The target is a polymerase nucleotidyl transferase domain-containing protein. Its binding site comprises a short β-strand, neighbouring loops with aromatic side chains, and parts of the flanking helices.

Target sequence: MDERVREIIKRIVEEADPDKVILFGSRAKGEGTKWSDYDICVLKSDRVKRNELEKRIYLKLFGIGVPVDIIVETMDRFEELKGNKFLIYHEIARYGRTIYEK

Starting minibinder, 70 residues: PKVRVRRSRSGATVVVVRMPGGEERVMNFPFADPDDPEYQRHLRRIEALENMSPEEAVAELERIARELAQ

Predicted starting complex, target first:
Amino acid sequence: MDERVREIIKRIVEEADPDKVILFGSRAKGEGTKWSDYDICVLKSDRVKRNELEKRIYLKLFGIGVPVDIIVETMDRFEELKGNKFLIYHEIARYGRTIYEK
Amino acid sequence: PKVRVRRSRSGATVVVVRMPGGEERVMNFPFADPDDPEYQRHLRRIEALENMSPEEAVAELERIARELAQ
Repeated sequence: MDERVREIIKRIVEEADPDKVILFGSRAKGEGTKWSDYDICVLKSDRVKRNELEKRIYLKLFGIGVPVDIIVETMDRFEELKGNKFLIYHEIARYGRTIYEK
Repeated sequence: PKVRVRRSRSGATVVVVRMPGGEERVMNFPFADPDDPEYQRHLRRIEALENMSPEEAVAELERIARELAQ
């Protein structure tokens, strides 16, 4: 596992106590470059203020040294939306790689 | 250019500063929406980064990050 990915997981777990973390996008498909975003979906079972938690995670990742893209969602909403091929949740479900799970 | 500002896939702000010697410093900010009050409070500061030296731009980014953490 990439050392950068380990550090990203550590900080997200410390800040958000997530149920699952999924890497998606080009890096999950093996198509990423050195400067491609680490596209990260953070899933929680409990209802949260998603935008507020996303902001806190971005601040926790300050100084990480790579481009990151954080999406927070509930497990229930993710399951509901993942079948809709016009939404990012379809890509996350189809091509994402779970990098952390409680 | 020595300072690059772009939007991530979700719309957050990514700032890349190329330092002397070729190192790149990357800062990620949670400003996902142009209508976000946090984005508006810092808009001019982010736009001005391209006119600063690399060292000054990093210092300003660090100040913005500390203010956001308050």

Initially, binder residues 8 to 10 gather around Asp69 on the target strand, the binder's third strand runs past target Trp35, Pro67 and Tyr58, and its helices reach target Lys55, Leu59 and Phe62. All structures and binding effects are computed, so they are plausible estimates rather than measurements. Each mutant is made from, and compared with, the best binder so far, called the template.

## Mutant 1

Carrying Phe29→Met, the modelled complex appears less stable than the template's. Phe29, in the binder's third strand, only grazes target Tyr58, yet the mutant cannot be placed reliably on the target. The ring may support the binder's own fold in a way that flexible methionine cannot.

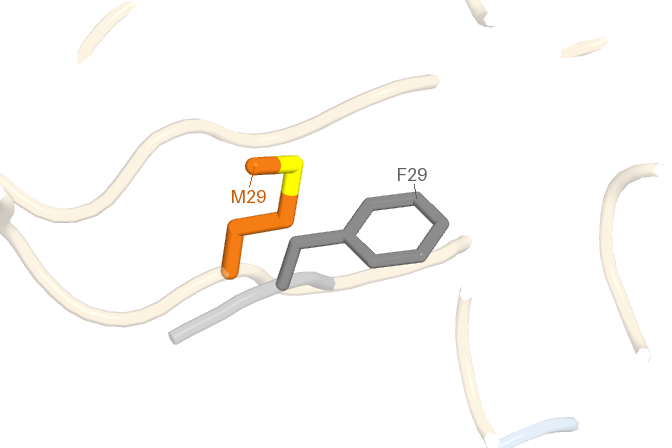
Phe29→Met is shown with the old side chain gray and the new one orange; target residues, blue in other close-ups, are too distant to appear. These views use one predicted model apiece and draw its polar contacts as dashes; the text counts only contacts that most of the models share.

## Mutant 2

When Ala12→Met is applied, binding is predicted to weaken. Ala12, in the binder's second strand, rests its methyl group against target Tyr58. With methionine, no dependable bound arrangement emerges, suggesting that there is little room for a longer side chain.

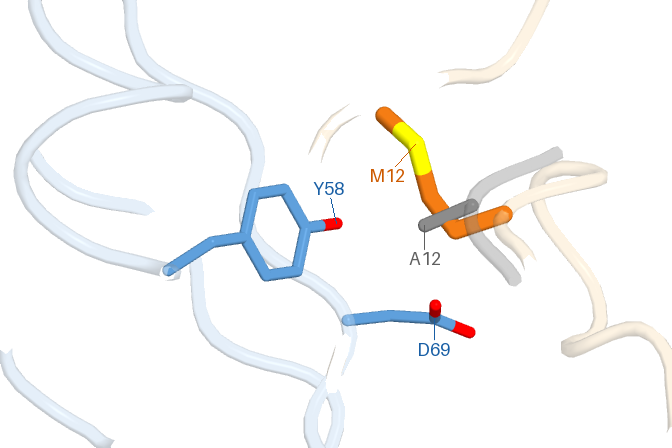
Ala12→Met is shown beside target Tyr58 and Asp69.

## Mutant 3

The Arg9→Asn mutant's predicted grip is looser than the template's. Binder loop residue Arg9 hydrogen-bonds through its backbone to target Asp69 and forms a salt bridge with target Glu91. The mutant's placement is uncertain; short, polar asparagine may offer too little reach or packing surface here.

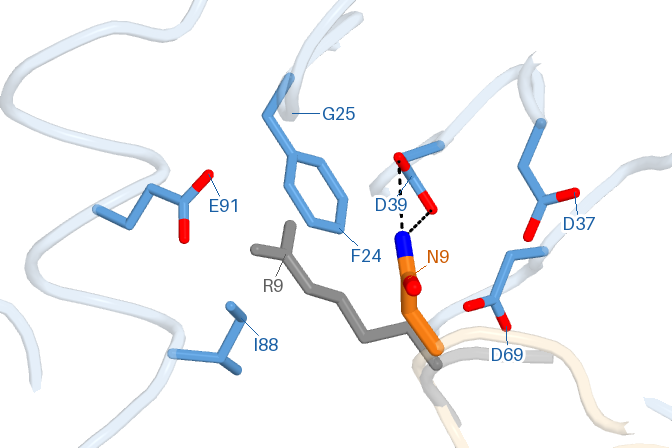
Arg9→Asn is shown among target residues including Phe24, Asp69, Ile88 and Glu91.

## Mutant 4

Phe31→Lys registers as a predicted improvement on the template. In this binder loop, phenylalanine has no lasting target contact, whereas lysine brushes target Asn51 and Glu54. A positive charge plausibly suits these polar and acidic neighbours better than a hydrophobic ring. The mutation is carried forward.

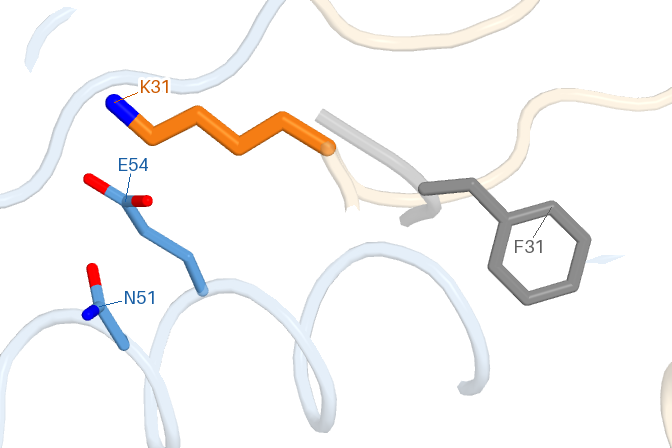
Phe31→Lys is shown near target Asn51 and Glu54.

## Mutant 5

With Ser8→Thr, the computed complex appears more stable, and the mutation is kept. Both residues, in the binder's first strand, hydrogen-bond to target Asp69 and lie against it. Threonine retains the hydroxyl and generally suits β-strands, but the unchanged contacts do not explain the gain.

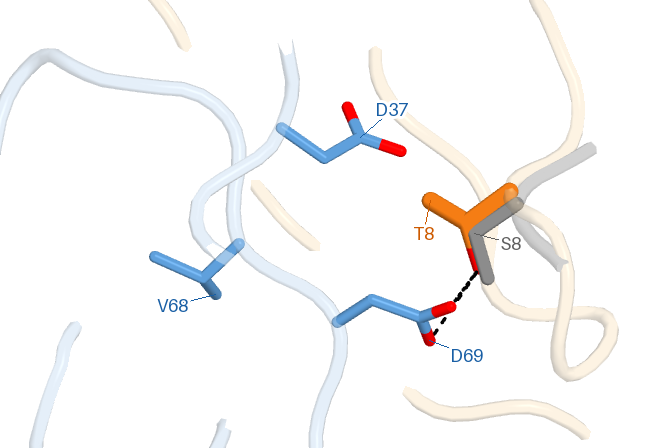
Ser8→Thr is shown with target Asp37, Val68 and Asp69.

## Mutant 6

When Tyr39→Asp is introduced, binding is expected to strengthen greatly. Tyr39, in the binder's first helix, does not consistently engage the target, while aspartate forms a salt bridge with target Lys55. Placing a carboxylate within reach of that positive charge probably accounts for the gain. This mutant becomes the template.

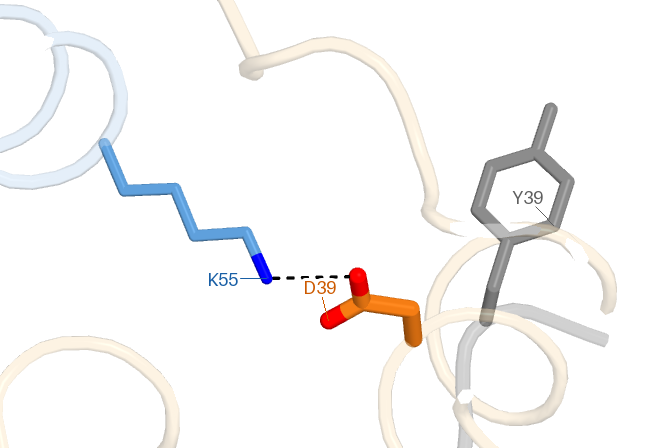
Tyr39→Asp is shown beside target Lys55.

## Mutant 7

The Thr8→Gly/Ala65→Gln mutant's modelled grip is about as tight as before. Glycine gives up threonine's hydrogen bond and packing with target Asp69, only skimming it and target Asp37. In the binder's second helix, glutamine meets target Phe62 as alanine does, while binder Leu68 replaces binder Met27 against that ring. The two mutations may offset each other or may each matter little. Neither is retained.

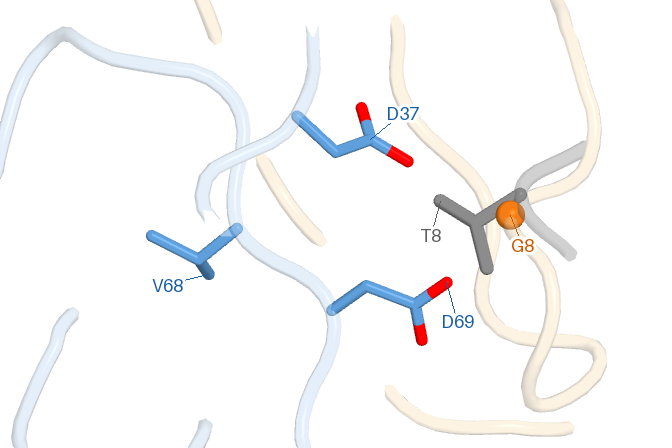
Thr8→Gly is shown with target Asp37, Val68 and Asp69.

## Mutant 8

Asn28→Glu is a large predicted regression from the template. Asn28, in the binder's third strand, nestles against target Tyr58, Pro67 and Val68 and hydrogen-bonds to the backbone of target Val66 and Val68. The mutant has no well-defined binding mode. Glutamate is longer, is charged and lacks the amide's hydrogen-bond donor, so it probably cannot reproduce this pairing.

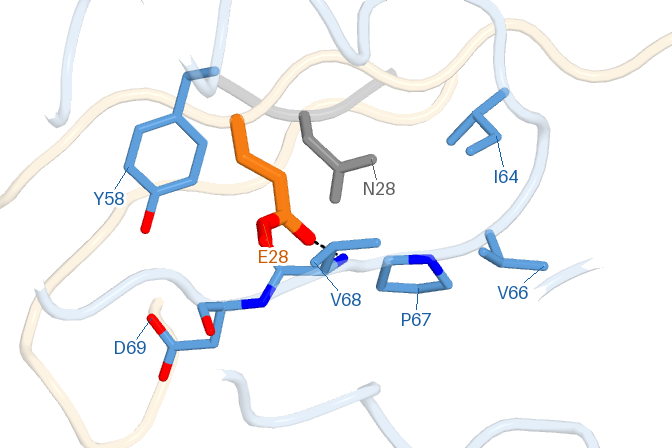
Asn28→Glu is shown among target residues including Tyr58, Val66, Pro67 and Val68.

## Mutant 9

Carrying Asp36→Glu, the modelled complex appears about as stable as before, and the template stands. Binder loop residue Asp36 pairs with target Lys55 in the starting design, but has no persistent target contact in the current template. Glutamate keeps the charge and likewise finds no partner.

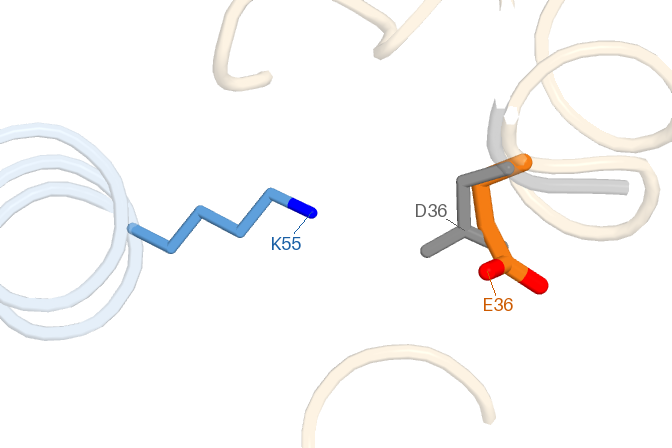
Asp36→Glu is shown with target Lys55.

## Mutant 10

When Asn28→Gln is applied, binding is predicted to weaken sharply. Asparagine's packing and its hydrogen bonds to the backbone of target Val66 and Val68 give way to a complex that cannot be modelled with confidence. Glutamine has the same amide one methylene farther out, which suggests that exact length matters here even without a change in charge.

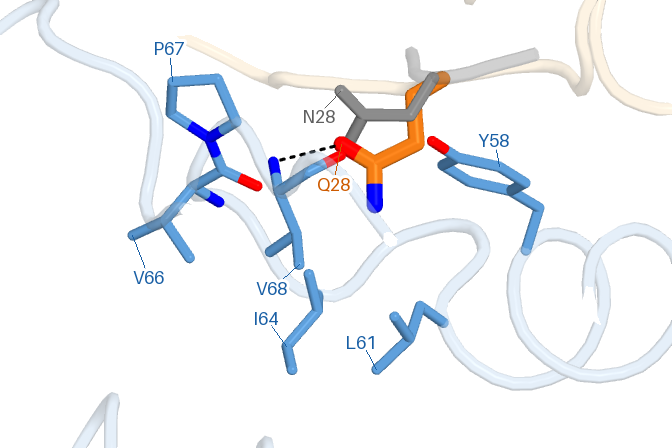
Asn28→Gln is shown among target residues including Tyr58, Leu61, Val66 and Val68.

## Mutant 11

The Val26→Ile/Ala65→Tyr mutant's predicted hold on the target is essentially unchanged. In the binder's third strand, isoleucine covers the same patch as valine: target Trp35, Gly65, Val66 and Pro67. Tyrosine, like alanine, lies against target Phe62. The extra bulk reaches no new partners, and neither mutation is kept.

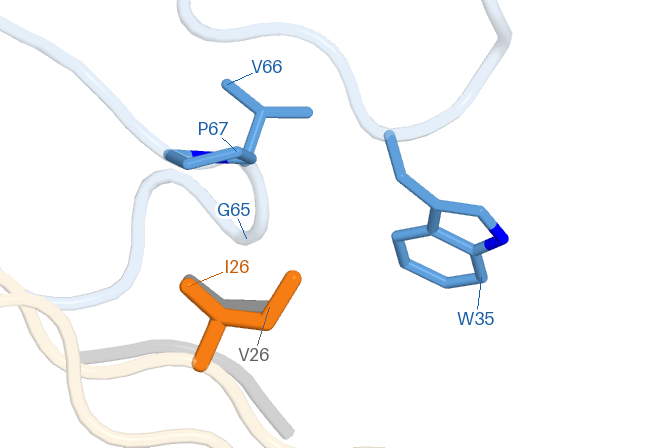
Val26→Ile is shown with target Trp35, Gly65, Val66 and Pro67.

## Mutant 12

Thr8→Lys/Ala12→His is computed to fall far below the template. Lysine trades threonine's contacts with target Asp69 for a salt bridge to target Asp37. Histidine keeps alanine's packing against target Tyr58, hydrogen-bonds to it and to the target Val68 backbone, and also touches target Asp69. However, binder Arg9 loses its links to target Asp69 and Glu91, and binder Arg6 loses a hydrogen bond to the target Trp35 backbone. The larger side chains may gain contacts by displacing their neighbours, although their separate effects are unresolved.

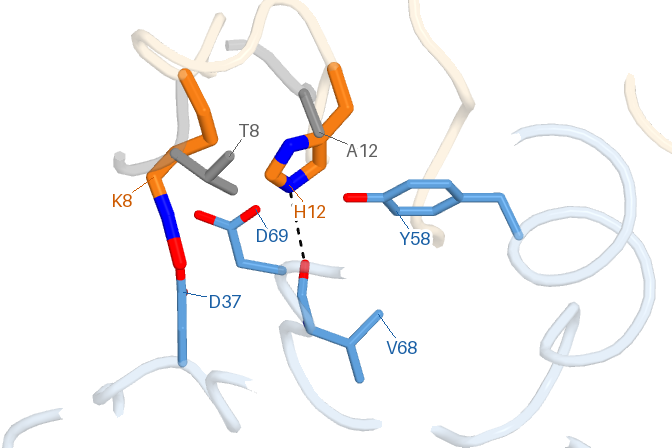
Thr8→Lys/Ala12→His is shown with target Asp37, Tyr58, Val68 and Asp69.

## Mutant 13

With Leu49→Ala/Ala65→Gln, the predicted complex appears more stable, and both mutations join the template. Position 49, in the binder's first helix, has no sustained target contact with either residue. Glutamine preserves alanine's contact with target Phe62, while binder Met27 leaves that ring and binder Arg6 loses its hydrogen bond to the target Trp35 backbone. These contacts do not explain the improvement, and neither mutation can be credited alone.

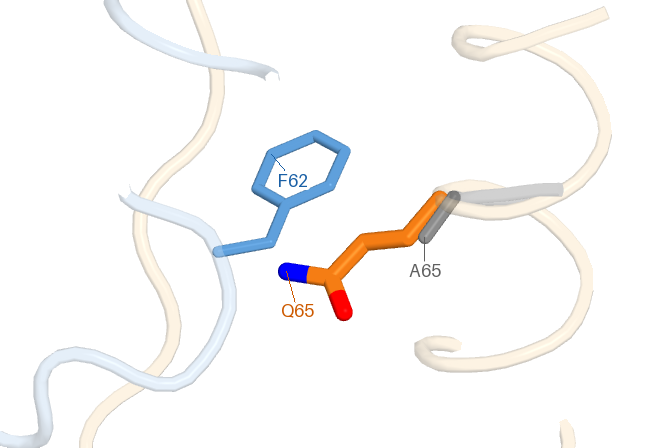
Ala65→Gln is shown beside target Phe62.

## Mutant 14

When Ser10→Asn/Ala69→Ser is applied, binding is expected to stay much the same. Binder loop position 10 keeps its backbone hydrogen bond to target Asp69 and its packing against target Ile71, but its side-chain hydrogen bond moves from target Asp69 to the target Ile70 backbone. In the second helix, binder Ala69 lightly touches target Leu59, and serine adds only a glancing contact with target Phe62. The exchange seems roughly even, and neither mutation is adopted.

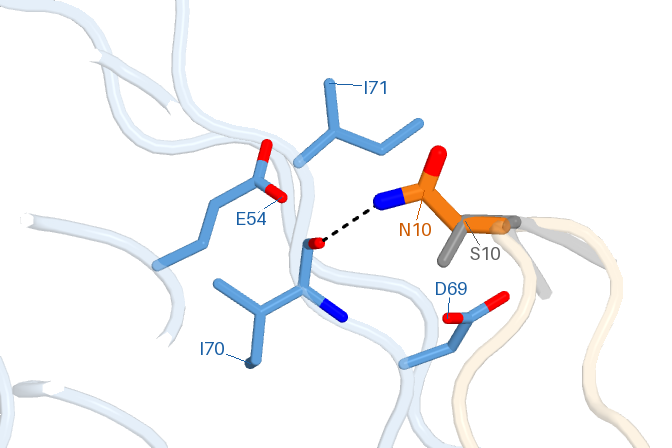
Ser10→Asn is shown with target Glu54, Asp69, Ile70 and Ile71.

## Mutant 15

The Ser10→Met mutant's computed grip is about equal to the template's, which stays in place. Methionine packs against target Asp69 where serine's hydroxyl forms a hydrogen bond. The binder's backbone bond to that residue and its contact with target Ile71 persist, so the hydroxyl appears replaceable.

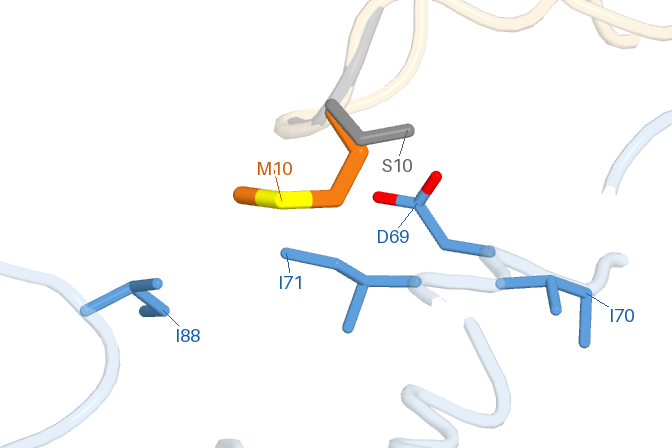
Ser10→Met is shown with target Asp69, Ile70, Ile71 and Ile88.

## Mutant 16

Val26→Met brings no appreciable predicted change and is not kept. Methionine loses valine's contact with target Gly65 but still covers target Trp35, Val66 and Pro67. Together with the isoleucine result, this suggests a hydrophobic patch that accepts several side-chain shapes.

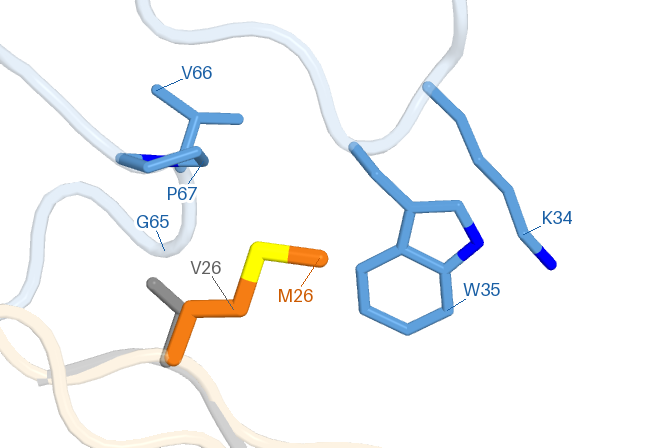
Val26→Met is shown with target Lys34, Trp35, Gly65, Val66 and Pro67.

## Mutant 17

Carrying Arg9→Trp, the modelled complex appears about as stable as before, so arginine remains. Tryptophan forfeits the salt bridge to target Glu91, keeps the backbone hydrogen bond to target Asp69 and the packing against target Ile88, and adds contact with target Ile71. Its broad ring may compensate for the lost charge pair, as the smaller asparagine apparently cannot.

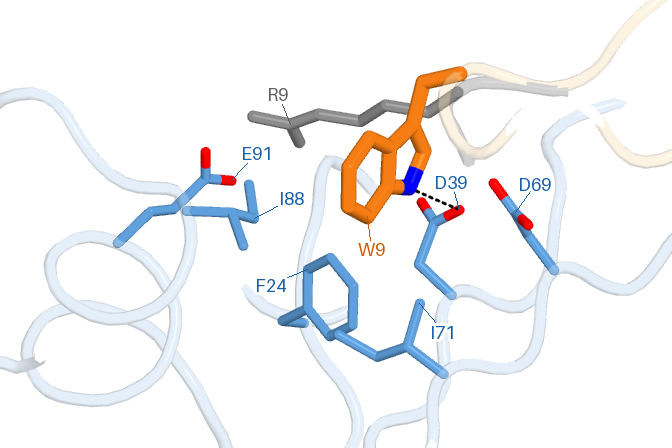
Arg9→Trp is shown among target residues including Asp69, Ile71, Ile88 and Glu91.

## Final design

The best design in the series is mutant 13, which differs from the start by Ser8→Thr/Phe31→Lys/Tyr39→Asp/Leu49→Ala/Ala65→Gln. It is predicted to bind far better than the starting binder, and its interface is modelled with confidence.

Final sequence: PKVRVRRTRSGATVVVVRMPGGEERVMNFPKADPDDPEDQRHLRRIEAAENMSPEEAVAELERIQRELAQ

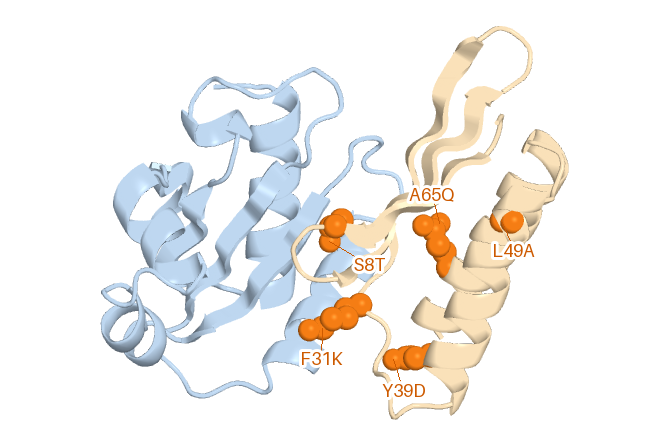
The final complex is shown with the target pale blue, the binder pale orange and the side chains that differ from the start as orange spheres.

## What the target favours

The predictions most clearly favour asparagine at binder position 28, hydrogen-bonded to the backbone of target Val66 and Val68, and aspartate at binder position 39, paired with target Lys55. Around target Asp69, they favour threonine at binder position 8 and backbone hydrogen bonds from binder positions 9 and 10. A large side chain, arginine or tryptophan, suits position 9, while position 10 is permissive.

Elsewhere on the binder, the models favour a small alanine at 12 against target Tyr58, a hydrophobic residue at 26 against target Trp35 and Pro67, and lysine over phenylalanine at 31. Binder Ala49 and Gln65 are favoured as a pair, with only the glutamine touching the target, at Phe62.

The predictions argue against lengthening binder Asn28, replacing binder Arg9 with asparagine, and exchanging binder Phe29 for methionine. They also disfavour added bulk at binder position 12, alone or together with position 8, even where the larger residues make new contacts.